# Mutating a minibinder against ethanolamine kinase

The binder covered a surface of ethanolamine kinase from Obtectomera where helices, strands and loops met, presenting aromatic and aliphatic side chains among polar and charged ones. The target sequence may represent a single domain of the enzyme.

Target sequence: MVKKEPMVWDKIEQFLRLIPETFSNSTKQTRFASSFGSKTRLWIEFERLKSHLMRTESPLVFAHNDLLLGNVIYNDCNGTVSFIDYEYAAYNYQAYDIANHFNEFVGLSIDDIDYARYPSEEFQKSWIRTYLTEYLTVTDGDGQGDMITHEIDKVYEQVQHLSLASHFLWGIWSIVQYELSDIDFDFCRYAEIRLGRYFELKNSVFRELV

Starting minibinder, 71 residues: RRRRRRRFFDDEKAVRAAAIIIVSFHLFPAFPDFDEFIERLEKLADRFDPDYAALVERVKDFLERFRRRRR

Structure prediction before any mutation:
């Protein structure tokens, strides 16, 4: 049976459950507590995030949820073989998939992350226009182009809101990797970056909560 | 695992390829006839750049496998 529920909430919950009550050594435990406080604090923040965003009018779509643009094109062009990574393909909010993609523009390497590369409103609305031109033609039939400006603004706002969910999901994921992964990558620092951005944007996006 | 993105890889082709992939995933369940879906996807990719044919084939192959498993 295929579930048509937004993947983002279930996935964050799954990752939160995987955060250990006690990390495998005292260095990890101290750094986790210093950076994030506690697992309980993260659960409380998750419930606040979900309560605000689950009311979104963004439709459920079959979503990629993890598109890394550079890996698709350059792997093909340079002879380095890679697949479109579909590990996270599932039903999710339309605007989440788009927001998650835009968040990847800032970079993935801790040394290269630069939020000045987050796409401008003008860029995002141009991208959304291209997307909606095809999406609305198929879902609402030909002749819907005259309404597209309204839809662009609506999707853009939804993307700004669901960008928070992308930061939270990958931040929590990175905390889990900090405990479980043997890869030489500073997952705790990456989690600090993504959750730090979440907290910065939260006040701007949830103006009622500031 | 996440892969590193090359810094010079933010050209217009890369942006358009991402739009094609994302809209393809979102539209796929709306088509009861898979051949009609693929035909529209190919026309969309051709409007952007004929060099996207290989990308379209990989998206097609993935969605076809998912379609066979979806019930």
């Amino acid at each position: 049976m295929v579930k048509k529920e937004p993947m983002v909430w279930d996935k964050i919950e799954q990752f939160l459950r995987l955060i250990p009550e006690t990390f495998s050594n005292s260095t990890k435990q101290t750094r986790f507590a210093s950076s994030f406080g506690s697992k309980t604090r993260l659960w409380i923040e998750f419930e606040r995030l979900k309560s605000h965003l689950m009311r979104t009018e963004s439709p459920l779509v079959f979503a990629h949820n993890d598109l890394l643009l550079g890996n698709v094109i350059y792997n093909d062009c340079n002879g380095t073989v890679s697949f479109i990574d579909y590990e996270y393909a599932a039903y999710n909010y339309q605007a989440y998939d788009i927001a998650n993609h835009f968040n990847e523009f800032v970079g993935l390497s801790i040394d290269d992350i630069d939020y000045a590369r987050y796409p401008s409103e003008e860029f995002q609305k141009s991208w959304i226009r291209t997307y909606l031109t095809e999406y609305l033609t198929v879902t609402d039939g030909d002749g819907q182009g005259d309404m597209i400006t309204h839809e662009i603004d609506k999707v853009y706002e939804q993307v700004q809101h669901l960008s928070l969910a992308s930061h939270f999901l990958w931040g929590i994921w990175s905390i889990v990797q900090y405990e479980l992964s043997d890869i030489d990558f500073d997952f705790c620092r990456y989690a600090e970056i993504r959750l730090g951005r979440y907290f910065e944007l939260k006040n701007s996006v949830f103006r009622e909560l500031v | 695992r996440r892969r590193r993105r090359r810094r010079f890889f933010d050209d217009e082709k890369a942006v358009r390829a991402a739009a094609i992939i994302i809209v393809s995933f979102h539209l796929f369940p709306a088509f009861p006839d898979f051949d009609e879906f693929i035909e529209r996807l190919e026309k969309l990719a051709d409007r952007f750049d004929p060099d996207y044919a290989a990308l379209v084939e990989r998206v097609k192959d993935f969605l076809e496998r998912f379609r066979r498993r979806r019930r």

All structures and binding outcomes described here were estimated by computation, and none was measured. In each round, the best design so far, called the incumbent, was mutated and the variant was compared with it.

## Round 1: R5->V

Binder R5, in the N-terminal loop, had no persistent contact with the target. For this binder, R5->V was predicted to be binding-neutral, and the starting design remained the incumbent. The pose shifted, but valine found no steady partner either, suggesting that the positive charge had contributed little.

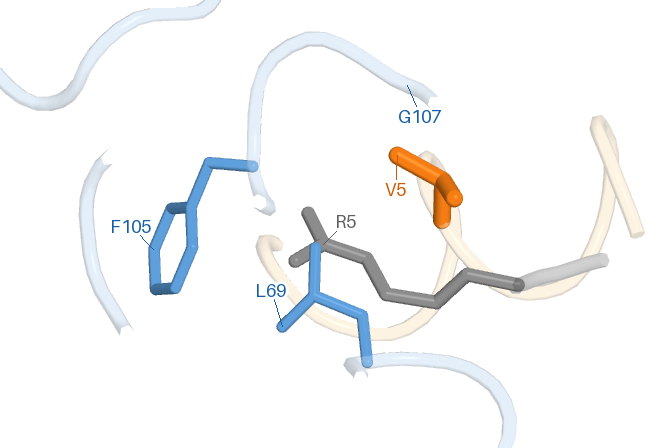
R5->V with the old binder overlaid on the new pose, showing the old side chain in gray, the new one in orange, and target L69, F105 and G107 in blue. Throughout, dashed lines are the polar contacts of just the one model drawn; some don't hold up in repeat predictions, and the text doesn't count them.

## Round 2: R5->L

The same unengaged arginine was changed to leucine, a larger hydrophobic residue than valine. Introducing R5->L left the predicted affinity essentially unchanged, and the mutation was not kept. Again the pose moved without settling the side chain on the target, so the added nonpolar surface apparently had nothing to cover.

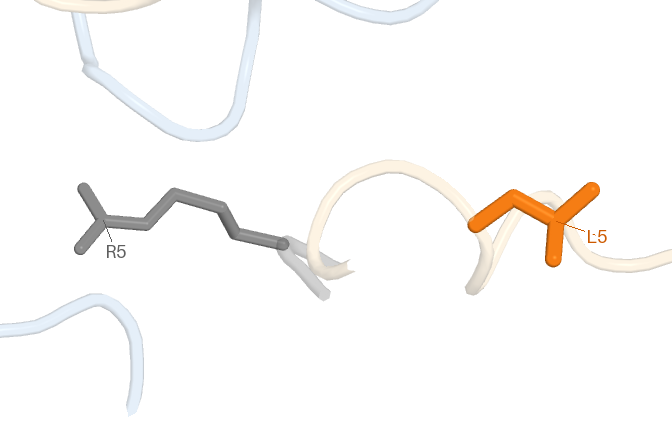
R5->L with the old binder overlaid on the new pose and no target residue near enough to draw.

## Round 3: L44->V

Binder L44, in helix 2, rested against target E134. For the binder carrying L44->V, the modelled association was on par with that of the incumbent, which was retained.

The shorter valine only grazed E134. As the pose shifted, binder V23 picked up E134, binder H26 lost its packing against target Y135, and binder F62 moved from target Y86 to H64. These gains and losses may have roughly cancelled.

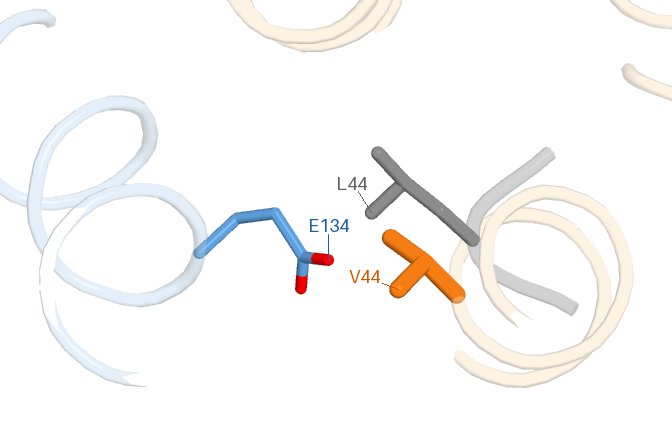
L44->V beside target E134.

## Round 4: H26->R

Binder H26, in helix 1, lay against target V61, Q94, D97, Y131 and Y135. It hydrogen-bonded to D97 and Y131, and its backbone formed a hydrogen bond with that of target F62. H26->R was flagged in the prediction as probably far looser than the incumbent and was discarded.

The variant could not be placed reliably on the target, so its contacts were unknown. Histidine's compact ring can both donate and accept hydrogen bonds. Arginine probably could not reproduce that geometry in so enclosed a site, even with an acidic aspartate nearby.

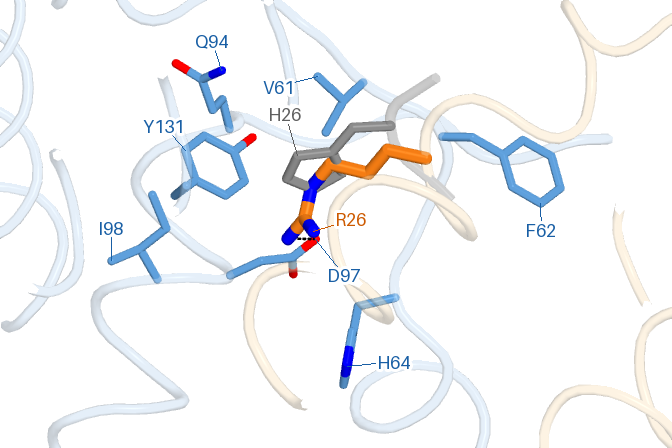
H26->R among target V61, F62, H64, Q94, D97, I98 and Y131.

## Round 5: A14->V

Binder A14, in helix 1, made only glancing contact with target I73. Computed binding for A14->V was essentially unaltered, and alanine was kept. Despite its greater bulk, valine had no lasting contact with the target, suggesting that this position lay at the margin of the interface.

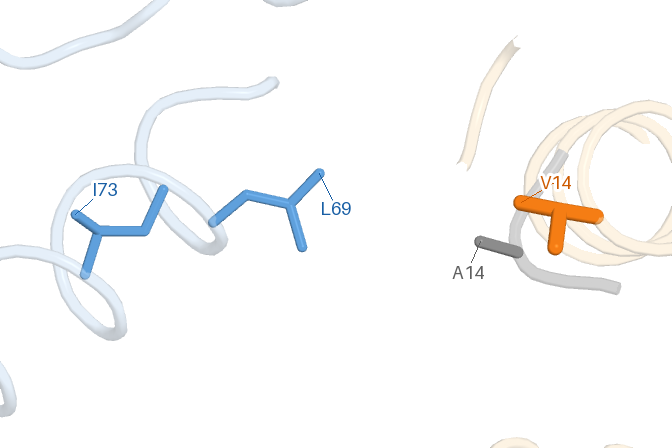
A14->V with target L69 and I73.

## Round 6: D51->S

Binder D51, in helix 3, had no regular partner on the target. For this binder, D51->S was predicted to help binding, and the variant became the incumbent.

Serine lightly brushed target Y74 and G79. The pose also shifted, bringing binder V23 against target E134 and binder H26 against target A63. Serine's own contacts seemed too slight to explain the gain, but replacing a charged side chain with a small neutral one may have let helix 1 seat better.

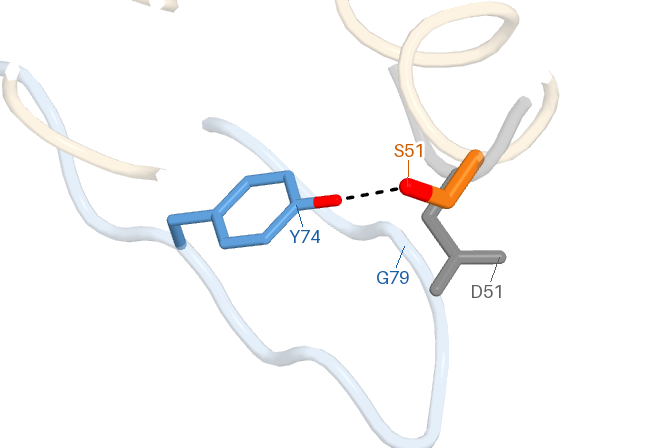
D51->S with target Y74 and G79.

## Round 7: F25->Y

Binder F25, in helix 1, packed against target F62 and H64. Introducing F25->Y decreased the predicted affinity, and the incumbent stood.

Tyrosine kept both partners, but the pose changed: binder A18 lost contact with target H101, and binder I21 with target L67. Because tyrosine differs only by a hydroxyl, accommodating that polar tip probably disturbed the packing further along the helix.

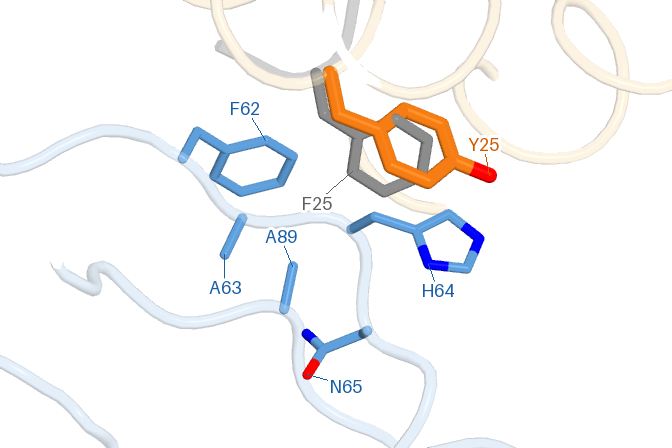
F25->Y among target F62, A63, H64, N65 and A89.

## Round 8: A19->I

Binder A19, in helix 1, touched target W127. For the binder carrying A19->I, the modelled association was strongly favored over that of the incumbent. The mutation was carried forward alongside D51->S.

Isoleucine retained W127 and also reached target T130 and Y131. Its larger, branched side chain probably filled space that alanine had left open along the target helix, burying more nonpolar surface against the aromatic rings.

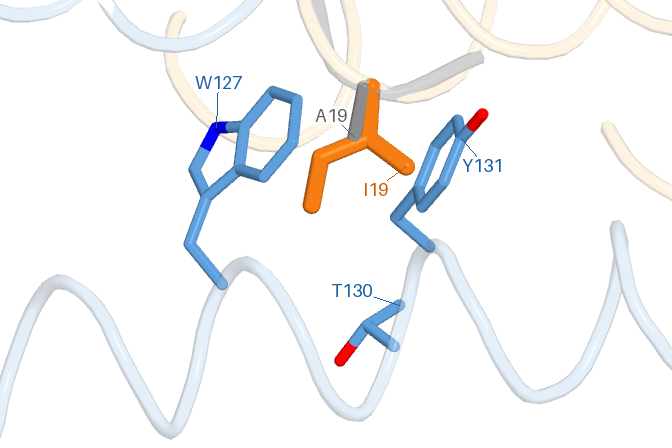
A19->I with target W127, T130 and Y131.

## Round 9: L44->R

Binder L44 still lay against the acidic target residue E134 when it was changed to arginine. The prediction flagged L44->R as probably much looser than the incumbent, and leucine was retained.

Arginine packed against E134 and formed a salt bridge with it, so the contacts did not explain the loss. Since valine had been tolerated earlier, the position may have needed nonpolar character, perhaps to support the binder's fold. A salt bridge does not always repay the cost of taking charged groups out of water.

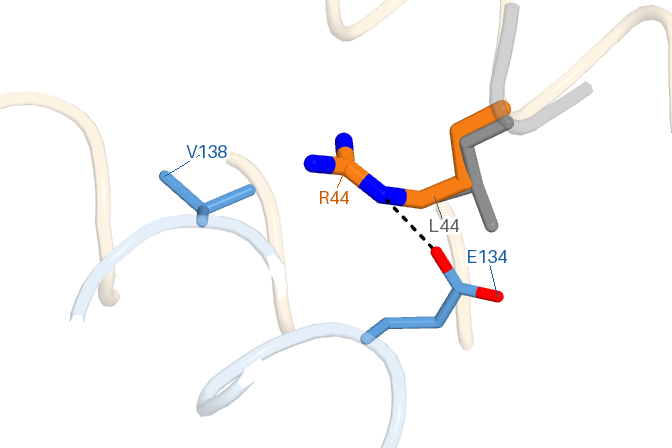
L44->R with target E134 and V138.

## Round 10: R6->K, F25->L and R47->K

Three binder residues changed together. R6, in the N-terminal loop, had no stable target contact; F25 lay against target F62, H64 and Y86; and R47, in helix 2, formed a salt bridge with target E134. Computed binding for R6->K, F25->L and R47->K together was about the same as the incumbent's, and none was adopted.

K6 remained unengaged, L25 kept target F62 and H64 but not Y86, and K47 only skimmed E134. Neither the aromatic ring nor the salt bridge appeared indispensable in this combination, although the individual effects could not be separated.

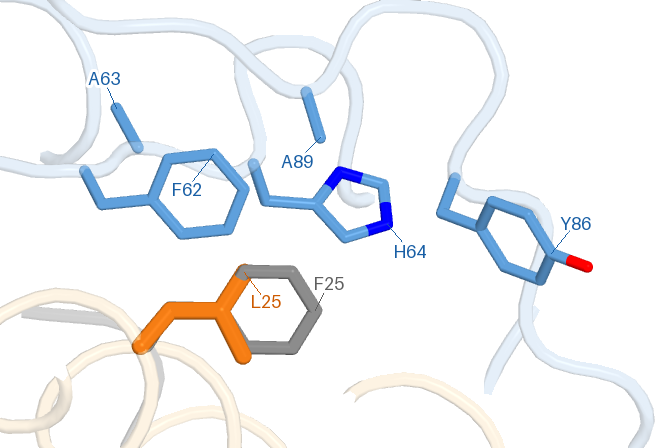
F25->L among target F62, A63, H64, Y86 and A89.

## Round 11: R2->E

Binder R2, in the N-terminal loop, lay against target F83 and hydrogen-bonded to target Y190. For this binder, the charge reversal R2->E was predicted to be binding-neutral, leaving the incumbent in place. Glutamate held neither contact. Interactions near a chain end may be worth little, because immobilizing a flexible segment carries its own cost.

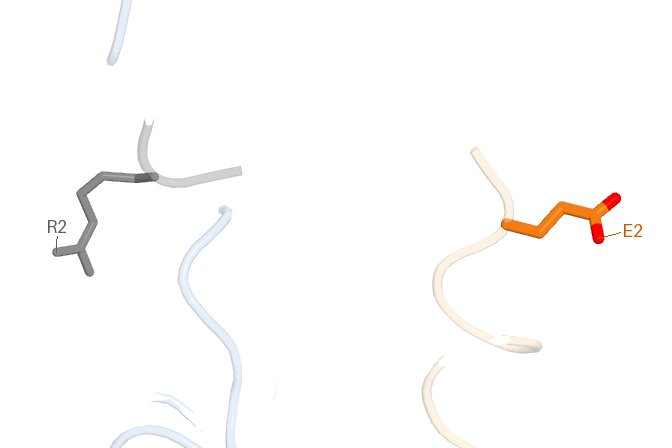
R2->E with the old binder overlaid on the new pose and no target residue within drawing distance.

## Round 12: I21->N

Binder I21, in helix 1, sat against the aliphatic target residues L67 and V72. Introducing I21->N sharply decreased the predicted affinity, and the variant was rejected.

Asparagine made only faint contact with target H64. In the shifted pose, binder A18 lost target H101, binder I22 lost target Y131, and binder H26 lost its backbone hydrogen bond to target F62. New packing of binder I20 against target E134, and hydrogen bonds from binder R40 to the backbone of target T137 and V138, did not compensate. A polar amide was probably a poor match for the hydrophobic patch, unseating helix 1.

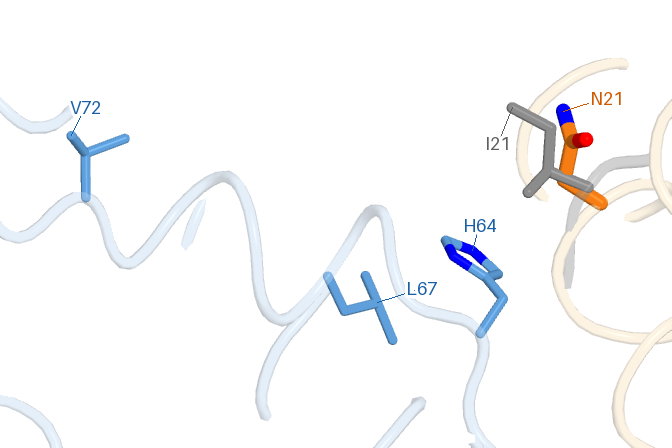
I21->N with target H64, L67 and V72.

## Round 13: F8->R

Binder F8, in the N-terminal loop, contacted target L69 and I73. For the binder carrying F8->R, the modelled association was level with that of the incumbent, which stayed. Arginine had no consistent partner, while binder I21 and V59 both gained contact with target F83. Either these gains offset the loss, or the phenylalanine had contributed little.

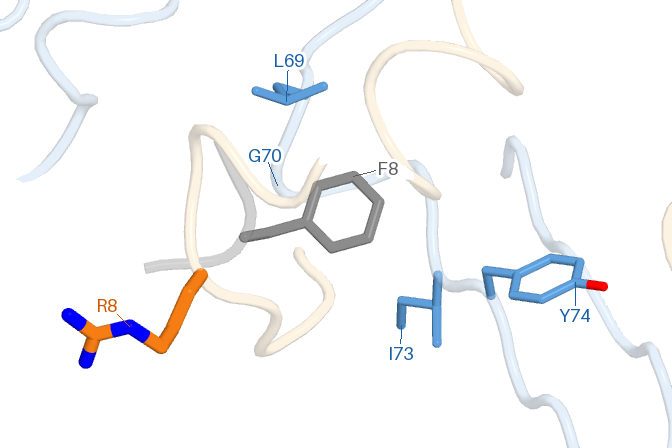
F8->R with target L69, G70, I73 and Y74.

## Round 14: R4->N

Binder R4, in the same loop, scarcely reached target G70. R4->N was flagged as probably indistinguishable from the incumbent in predicted binding and was not retained. Asparagine made no steady contact, and binder I21 lost its packing against target V72. Neither contact seemed to carry much weight.

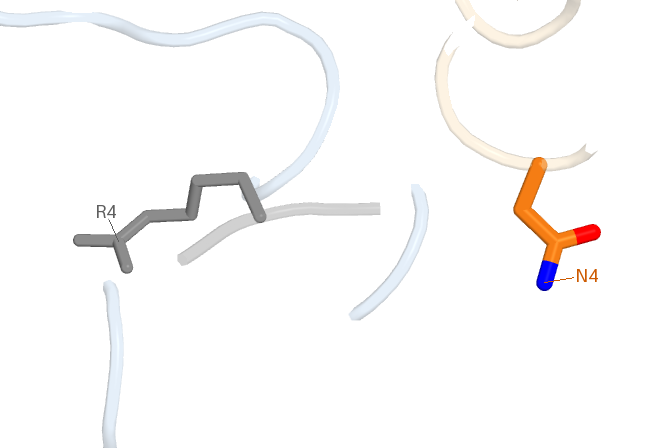
R4->N with the old binder overlaid on the new pose and no target residue close enough to show.

## Round 15: F8->M, D10->Y and R70->E

In the binder's N-terminal loop, F8 lay against target L69 and I73, whereas D10 had no settled contact. Binder R70, in helix 3, was close to the like charge of target K4. Computed binding for F8->M, D10->Y and R70->E together was tighter, and all three entered the incumbent.

Y10 packed against target L69 and F105, M8 grazed target R117, and E70 grazed target V2. Binder I21 again lost target V72. Tyrosine may have given the loop a better hydrophobic foothold, and glutamate may have relieved repulsion near K4, but no single mutation could be credited.

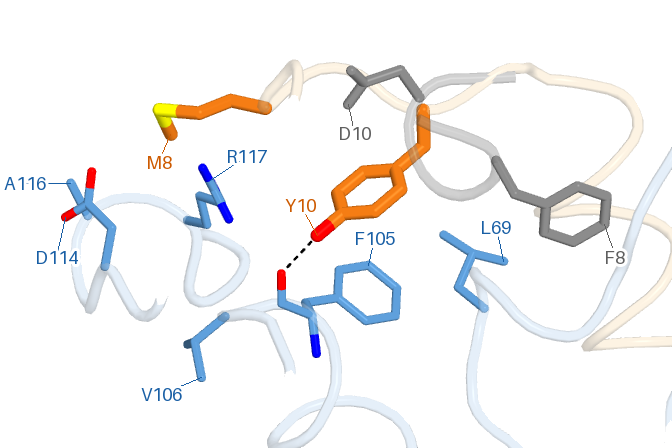
F8->M and D10->Y with the old binder overlaid on the new pose, alongside target L69, F105, V106, D114, A116 and R117.

## Round 16: F9->P

Binder F9 had touched target L69 in the starting design but had no persistent contact in the incumbent. For this binder, F9->P was predicted to be binding-neutral, and it was not adopted. Proline just brushed target R117. Its constrained backbone and the loss of the aromatic ring were probably tolerated because this loop position contributed little to the interface.

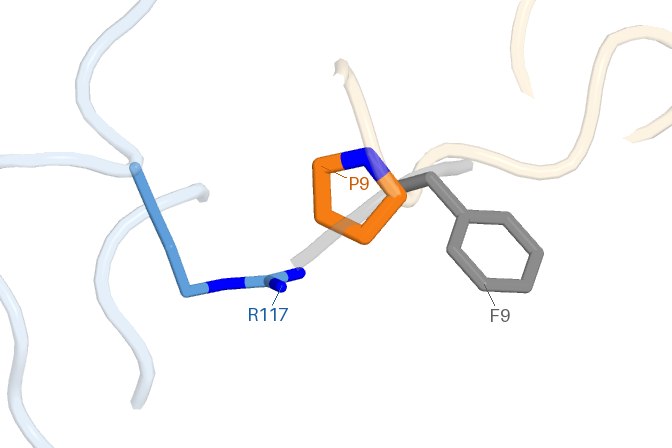
F9->P beside target R117.

## The resulting design

The best design carried F8->M, D10->Y, A19->I, D51->S and R70->E. It was predicted to bind far better than the starting design, and its interface was modelled with confidence.

Final sequence: RRRRRRRMFYDEKAVRAAIIIIVSFHLFPAFPDFDEFIERLEKLADRFDPSYAALVERVKDFLERFRRRER

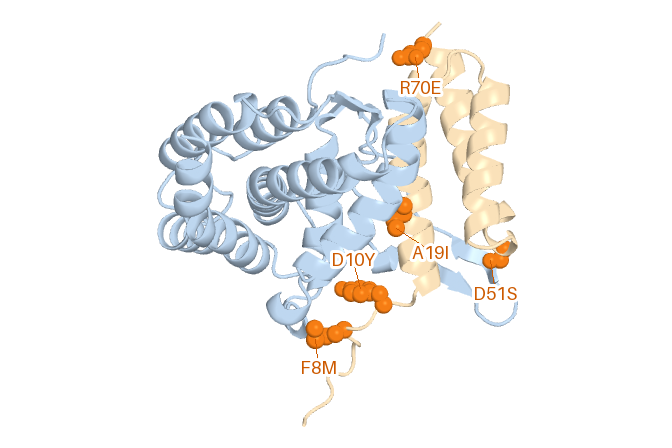
The whole final complex, with the target in pale blue, the binder in pale orange and side chains differing from the start as orange spheres.

## What the target wanted from a binder

The predictions favored a largely hydrophobic face on binder helix 1, with histidine at position 26 hydrogen-bonding to target D97 and Y131. They preferred isoleucine to alanine at position 19, against target W127, T130 and Y131, and an aliphatic side chain at position 21, against target L67. Position 25 suited phenylalanine against target F62 and H64, with leucine tolerated in combination. Binder I22, V23 and L27 extended this face, and binder F62, L63 and F66 in helix 3 gathered around target F62, although these positions were never varied.

Around that core, the predictions favored serine over aspartate at binder position 51 and a nonpolar residue at 44. They also favored M8, Y10 and E70 as a set, with the tyrosine covering target L69 and F105. The other mutations tried in the N-terminal loop made little difference.

The changes to avoid, according to the predictions, were arginine at binder position 26 or 44, a polar amide at 21 and, less severely, tyrosine at 25. Each put a charge or an added polar group at a position that already packed against the target.